Target, the [NiFe]-hydrogenase assembly chaperone HybE from Pseudomonadota: MRIPAWTPPPPVVATPWAASPQDAVQAHFDTVWRTAMQGLPFVNDALQVRALRFARIDGDWLGGLVTPWCVQLMLLPGGGTLWADVSAGTRSPVALPVGTLPFIADSSDGLLPAFQYFPLVNSVSGLADMATAEAVVRDALRTALTAPETPESPPKPAVDRGRREFLRLSGGR

Starting design, a 63-residue minibinder: MKEFSDREIEALSIMLRRFESLADDPEGFLESVYETLGGYFGDTEEFEELLKEMYKAYRKRYR

Backbone model:
């Protein structure tokens, strides 16, 4: 197999960012774009890498990221109470005013040894331009930081059933 | 048979790891992969063999 085994790496004890991590997030994903993603057929070339709207929330850093392959919220440690050290590839429940959101922990070499993200779209292919993609981030941040009038308590979803039927039809072996 | 370039392998690794992390179960992983990557890579033997190995590993972990 040419791709490494899918074993989560050990947890990284993160060093808190004293100042906004926005420029480091920008630089890291610019590197991923340049070295891996640029030119591939599934990217949306109407978009570019843009880290935006990073702010301290409960002592940690919450912001957004737009790329040609993903649009997401980003959480980085600031020494506060939202961030928890967890293994890359695992879910990290983040307690925001809207409710607890399941962020995904990740790691990289270099500037971002630990971060967590929450995807805002399943595919970027429907986003016509940066203004549209950035609006998704701005709206998501506003929603995440606004407590709902009635707390949501959805049941354990069976939402995967339609997805599973699709996969059986394509790979039903 | 298609052989993936080094960049394609790196990009696939990034996307597949992301889908593994997002999925609630092995079938959900495969659905996400085919929805995003299947139109471009899904008809190659190398891609299908890669997915079979990752699906087996993911299913073994998810119990």

The binder's first helix runs across a largely nonpolar site formed by target A36, M37, F42, W69, I104 and P119, with target R91 near its end. The second helix and the following loop cover target P41 and F42, and the third helix meets the target's N-terminal segment at I3. All structures and outcomes here are computed rather than measured, so real binding may differ.

## Candidate 1: L22E/R61Y

Variant L22E/R61Y has higher predicted affinity than the starting design and becomes the reference, the best design so far, on which new candidates are built. At the end of helix 1, E22 keeps the leucine's contacts with target I104 and P119 but loses a backbone hydrogen bond to R91. It adds packing against target V159, a backbone hydrogen bond with D160 and a salt bridge with R163. In helix 3, R61 only grazes target W6 and Y61 has no lasting partner, so E22 is the likelier contributor, although neither is tested alone.

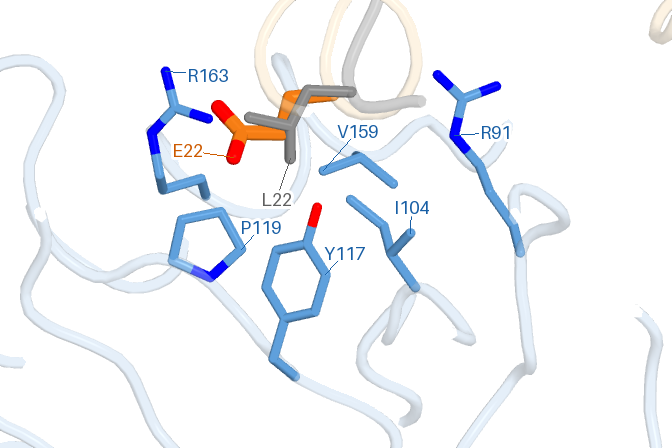
L22E near target R91, I104, P119, V159 and R163, with the old side chain gray, the new one orange and target residues blue. In every panel, a dashed line is a polar contact in that particular model; a bond that most other predictions lack is treated as absent in the text.

## Candidate 2: M54Y/A57E

For the binder carrying M54Y/A57E, predicted association is favored over the reference, and both helix 3 replacements are kept. Y54 reaches target I3, whereas M54 has no stable contact, and position 57 stays off the interface. Binder F41 and L50 also gain contacts with target F42 and I3, respectively. The broad ring may help seat helix 3 against the target's N-terminal segment.

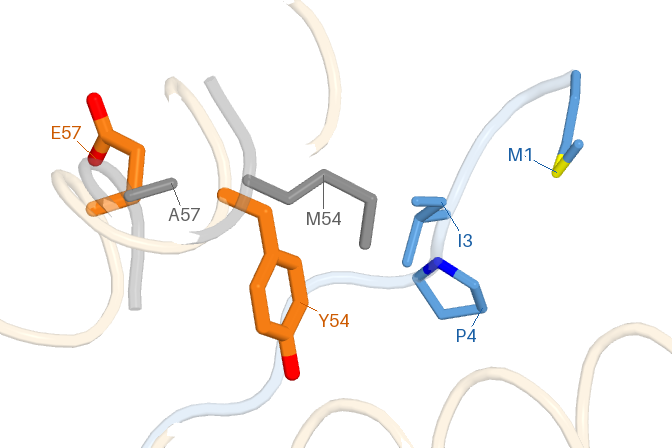
M54Y/A57E with target M1, I3 and P4.

## Candidate 3: S13D/S21A

The model suggests that S13D/S21A lowers affinity, and the reference stands. In helix 1, S13 brushes target I3 and P4, and D13 brushes P4 and W6. A21 retains the serine's contact with target I104 and backbone hydrogen bond to R91. These small changes do not reveal which replacement is responsible.

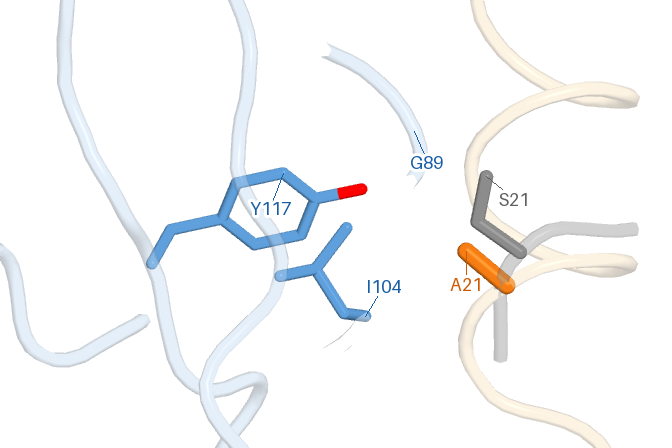
S21A with target G89, I104 and Y117.

## Candidate 4: R7K

The computed effect of R7K on binding is neutral, and it is not adopted. Near the start of helix 1, lysine preserves the hydrogen bond to the backbone of target Q38 and the contact with A36, while trading T35 for L40. Either long, positively charged donor appears to serve.

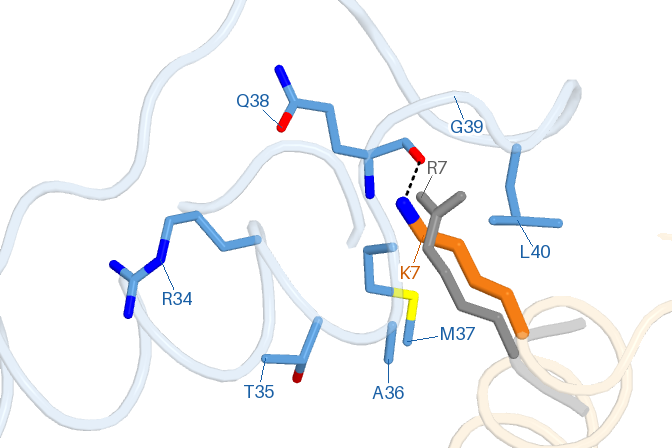
R7K with target T35, A36, Q38 and L40.

## Candidate 5: S13D

S13D alone is a predicted regression from the reference. Aspartate rests against target P4, which serine only skims. Elsewhere, binder Y61 gains target W6 and binder R7 loses target T35. A carboxylate is costly to desolvate beside nonpolar residues, which may explain this result and at least part of candidate 3.

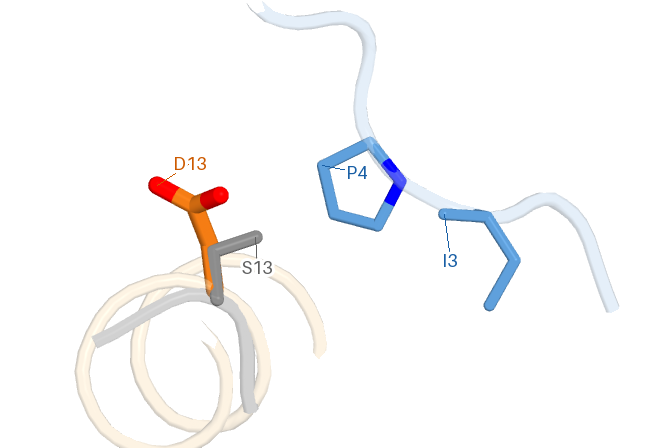
S13D with target I3 and P4.

## Candidate 6: E20V

In the E20V variant, modelled recognition of the target is better, making it the new reference. In helix 1, E20 has no persistent contact and V20 only lightly meets target W6, but binder Y54 gains packing against target A5 and W6. Removing a charge near the indole may let this segment settle against the binder, an indirect benefit.

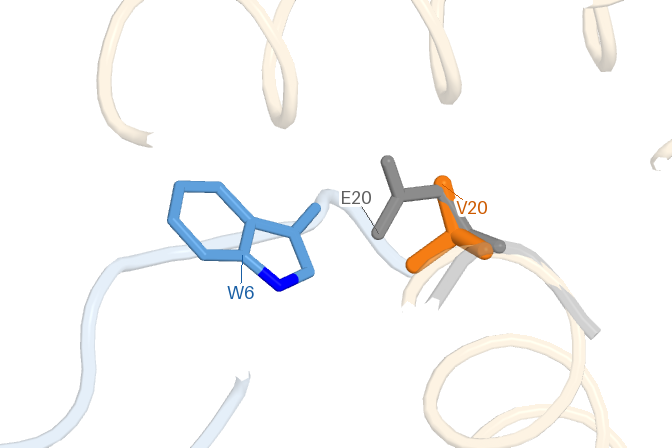
E20V with target W6.

## Candidate 7: R7K/S21A

Variant R7K/S21A has lower predicted affinity than the reference. K7 keeps the hydrogen bond to the backbone of target Q38 but lacks the one R7 now makes to target A36. A21 loses contact with target G89, and binder A11 and Y54 lose target A36 and A5, respectively. Since R7K is neutral on the previous reference, S21A is the likelier cause.

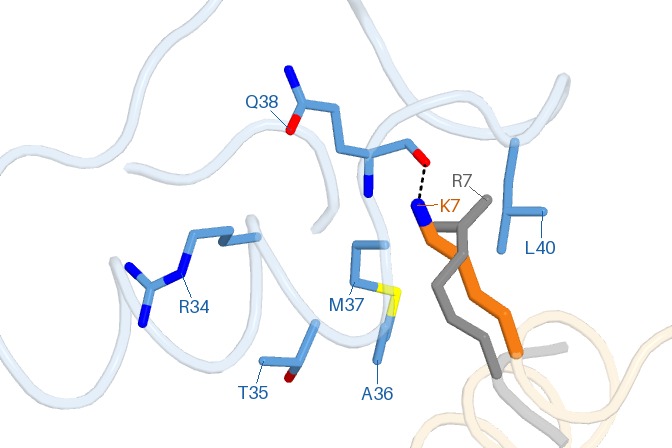
R7K with target T35, A36, M37 and Q38.

## Candidate 8: M15N/D24P

For the binder carrying M15N/D24P, predicted association is strongly disfavored, and no reliable binding geometry emerges. In the reference, M15 of helix 1 nestles among target M37, F42 and W69, a hydrophobic cluster ill suited to a short, polar asparagine. Proline removes the salt bridge from loop residue D24 to target R91 and constrains the backbone. Either could account for the loss.

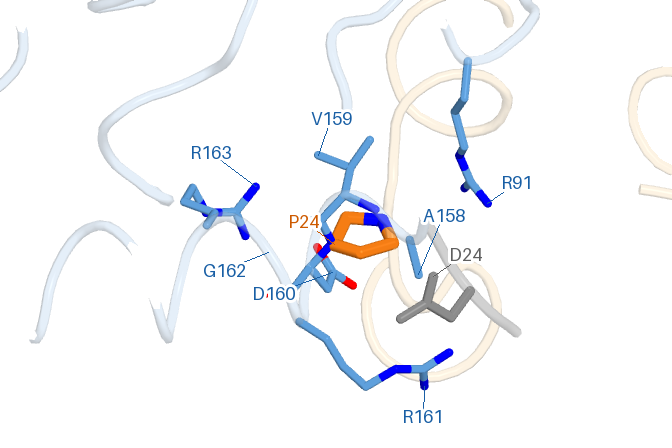
D24P laid onto the reference pose, near target R91, V159, D160 and R163.

## Candidate 9: Y40L/Y62H

The model suggests that Y40L/Y62H leaves affinity lower than before. In the loop after helix 2, L40 keeps target P41 and adds F42, but binder F41 loses its own contact with that ring. Near the C-terminus, H62 keeps target T90 and adds W6, G89 and a hydrogen bond to the A88 backbone. Changes elsewhere may outweigh these gains: binder E22 loses a hydrogen bond to target Y117, and binder R59 approaches the like charge of target R91.

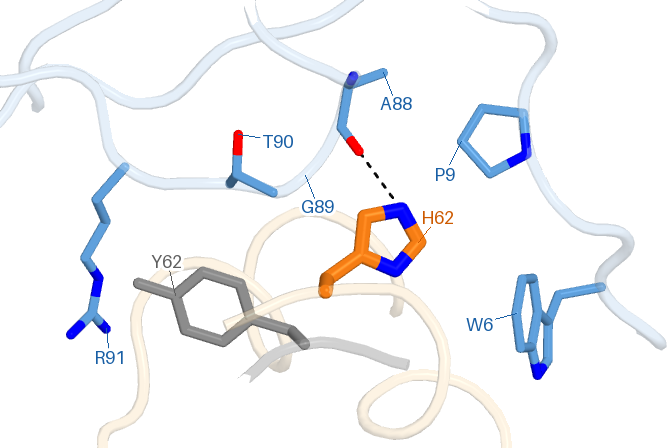
Y62H with target W6, A88, G89, T90 and R91.

## Candidate 10: Y62H

Evaluated alone, Y62H has a neutral predicted effect and is not kept. Histidine holds the tyrosine's contact with target T90 and adds W6, so the smaller ring seems sufficient. This points to Y40L, alone or in combination, as the liability in candidate 9.

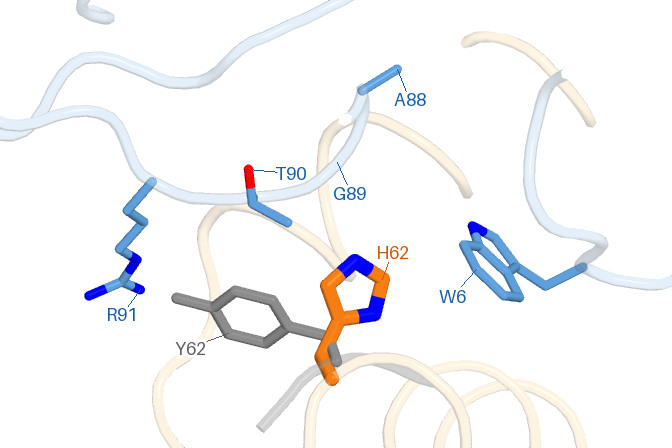
Y62H with target W6, G89 and T90.

## Candidate 11: F47V/Y62H

F47V/Y62H is a large predicted regression, and the binder cannot be placed with confidence. In the reference, F47 of helix 3 lies against target I3. Because Y62H alone is tolerated, F47V is implicated. The smaller valine may leave a gap at the interface or between the binder's helices.

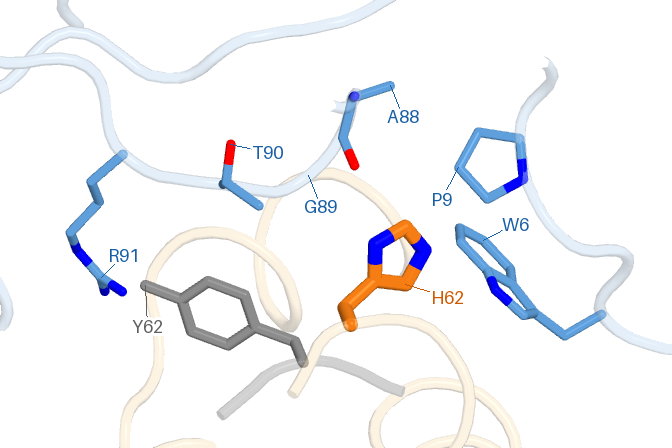
Y62H with target W6, P9 and T90.

## Candidate 12: L37E/Y40K

In the L37E/Y40K variant, predicted recognition is far poorer, with no dependable complex. L37 of helix 2 and Y40 of the next loop cover target F42 and P41, respectively, in the reference. Charged side chains probably match these nonpolar rings badly, though the two effects cannot be separated.

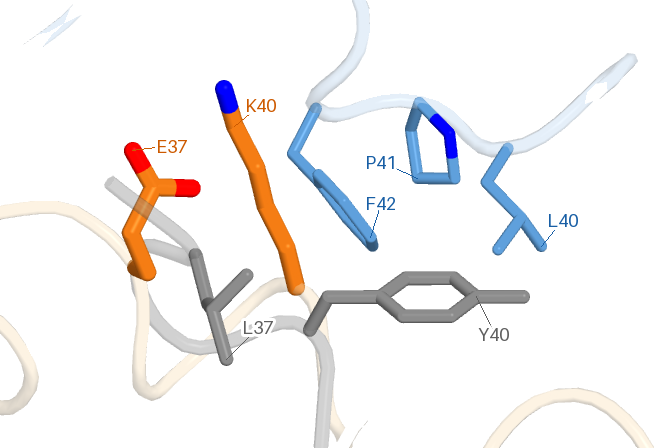
L37E/Y40K laid onto the reference pose, with target L40, P41 and F42.

## Candidate 13: E10V/R17L

Variant E10V/R17L has much lower predicted affinity, and its placement is uncertain. In helix 1 of the reference, E10 lies against target A36 and R17 hydrogen-bonds to the backbone of target T7. A leucine side chain cannot make that bond, and branched valine is less suited to a helix than glutamate, so both may contribute.

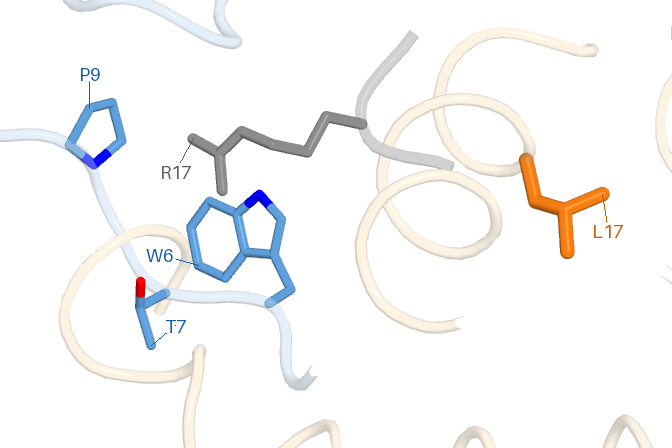
R17L laid onto the reference pose, with target W6, T7 and P9.

## Candidate 14: S21D/Y58L

For the binder carrying S21D/Y58L, modelled association is heavily disfavored, without a well-defined complex. Binder S21 fits against target G89 and I104, where aspartate would probably bury a charge. Y58 of helix 3 contacts target W6 and hydrogen-bonds to the G89 backbone, using a ring and hydroxyl that leucine lacks.

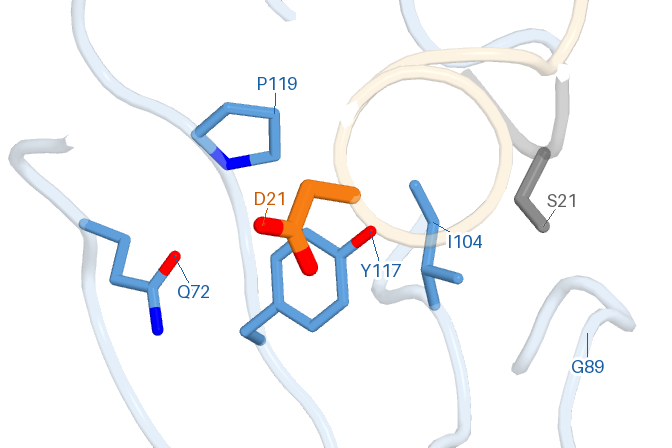
S21D laid onto the reference pose, with target Q72, G89, I104 and Y117.

## Candidate 15: R7K

The model suggests that R7K, now on the reference containing V20, leaves affinity where it is, and R7 stays. Lysine retains the contacts with target T35 and A36 and the hydrogen bond to Q38, losing only the bond to the A36 backbone. That bond appears dispensable, which strengthens the case against S21A in candidate 7.

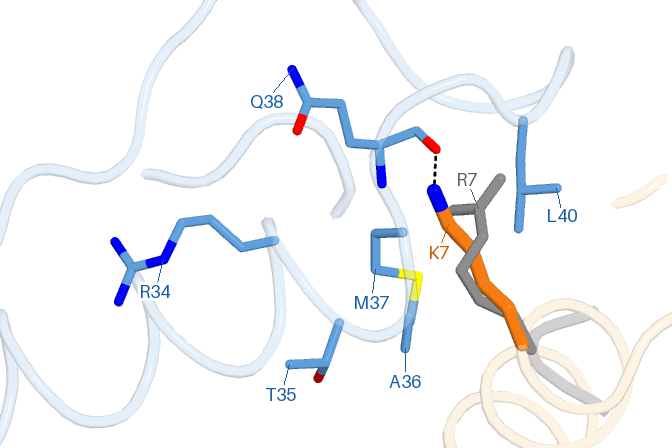
R7K with target T35, A36 and Q38.

## Candidate 16: M15E/E22M

The computed effect of M15E/E22M is strongly unfavorable, leaving no trustworthy binding mode. M15E would put a charge among target M37, F42 and W69. Binder E22, which no longer shows its salt bridge to target R163, contacts target I104, P119 and V159 and hydrogen-bonds to Y117. Methionine could supply the packing but probably not the bond. As in candidate 8, a polar residue at position 15 is a plausible but unisolated cause.

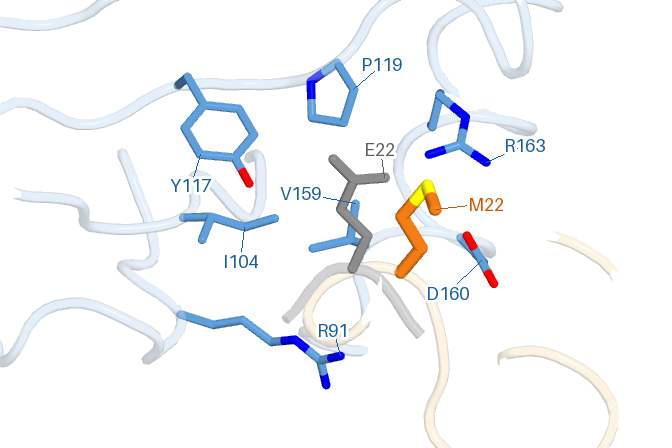
E22M laid onto the reference pose, with target I104, Y117, P119 and V159.

## Candidate 17: R7Y/F47H

R7Y/F47H is predicted to be a steep regression, and its contacts cannot be assigned. Tyrosine is unlikely to reproduce the hydrogen bonds from binder R7 to target A36 and Q38, while histidine is a more polar partner than F47 for target I3. Together with candidate 11, this is consistent with a need for hydrophobic bulk at position 47.

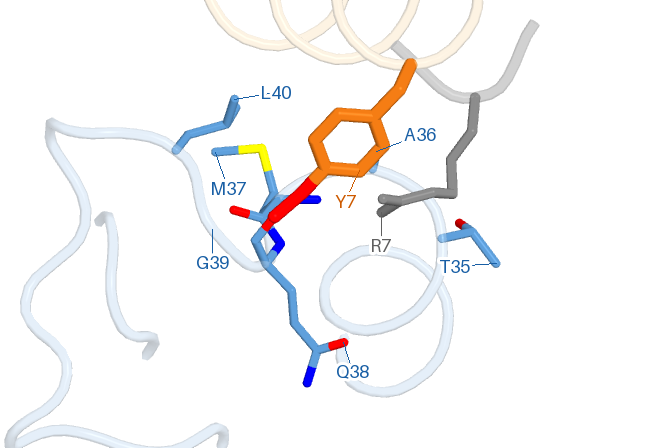
R7Y with target T35, A36, Q38 and L40.

## Candidate 18: E22K/L51R

In the E22K/L51R variant, recognition is expected to be much poorer, and no convincing arrangement is found. K22 reverses the charge and removes the acceptor for target Y117. L51 of helix 3 makes only glancing contact with target I3, so any harm from arginine might arise within the binder's own fold.

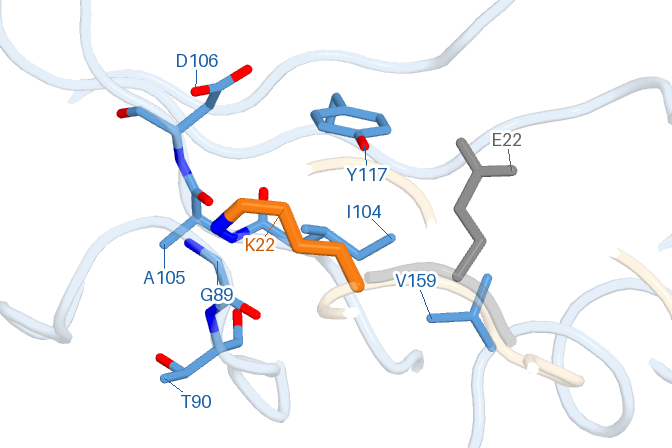
E22K laid onto the reference pose, with target I104, D106, Y117 and V159.

## Candidate 19: L50E/Y54N

Variant L50E/Y54N has far lower predicted affinity and no reliable position on the target. In helix 3 of the reference, L50 meets target I3 and Y54 spans target P4, A5 and W6. A carboxylate and a small amide probably strip away much of this nonpolar surface.

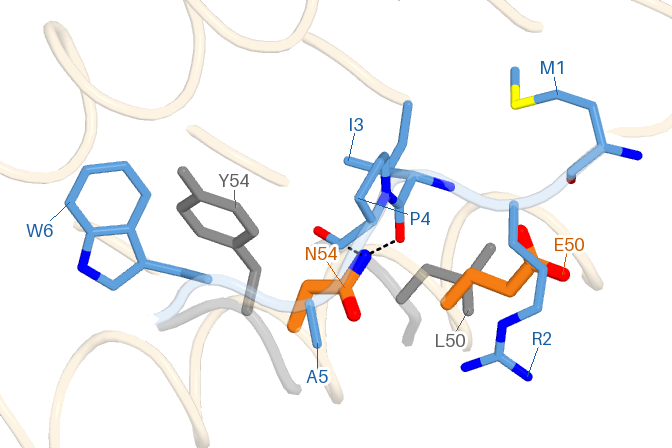
L50E/Y54N with target I3, P4, A5 and W6.

## The resulting design

The best design overall is candidate 6, which carries E20V/L22E/M54Y/A57E/R61Y. It is predicted to bind far better than the starting design, with a confidently modelled interface.

Final sequence: MKEFSDREIEALSIMLRRFVSEADDPEGFLESVYETLGGYFGDTEEFEELLKEYYKEYRKYYR

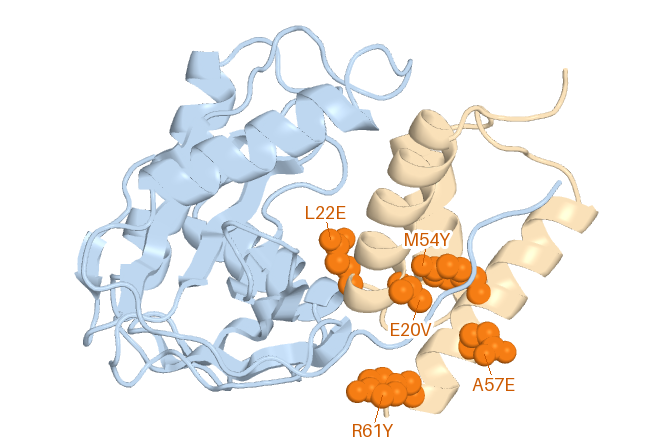
The whole final complex, with the target pale blue, the binder pale orange and side chains that differ from the start as orange spheres.

## What the target wants from a binder

The predictions favor hydrophobic coverage of two regions. Binder M15, L37, Y40 and F41 cover the patch formed by target M37, P41, F42 and W69, with tyrosine apparently preferred to leucine at position 40. Binder F47, L50, Y54, Y58 and Y61 line the target's N-terminal segment from I3 to P8, where large nonpolar or aromatic side chains appear best suited. Beside that segment, single replacements favor valine over glutamate at binder position 20 and serine over aspartate at 13.

Polar residues are favored where they have partners: arginine or lysine at binder position 7 for the backbone of target Q38, and probably R17 for target T7, a small S21 beside target G89, and E22 for target Y117. Binder position 62 accepts tyrosine or histidine. The predictions argue against shrinking the hydrophobic anchors or making them polar or charged, although that evidence comes from paired replacements and is firmer for each region than for any one residue.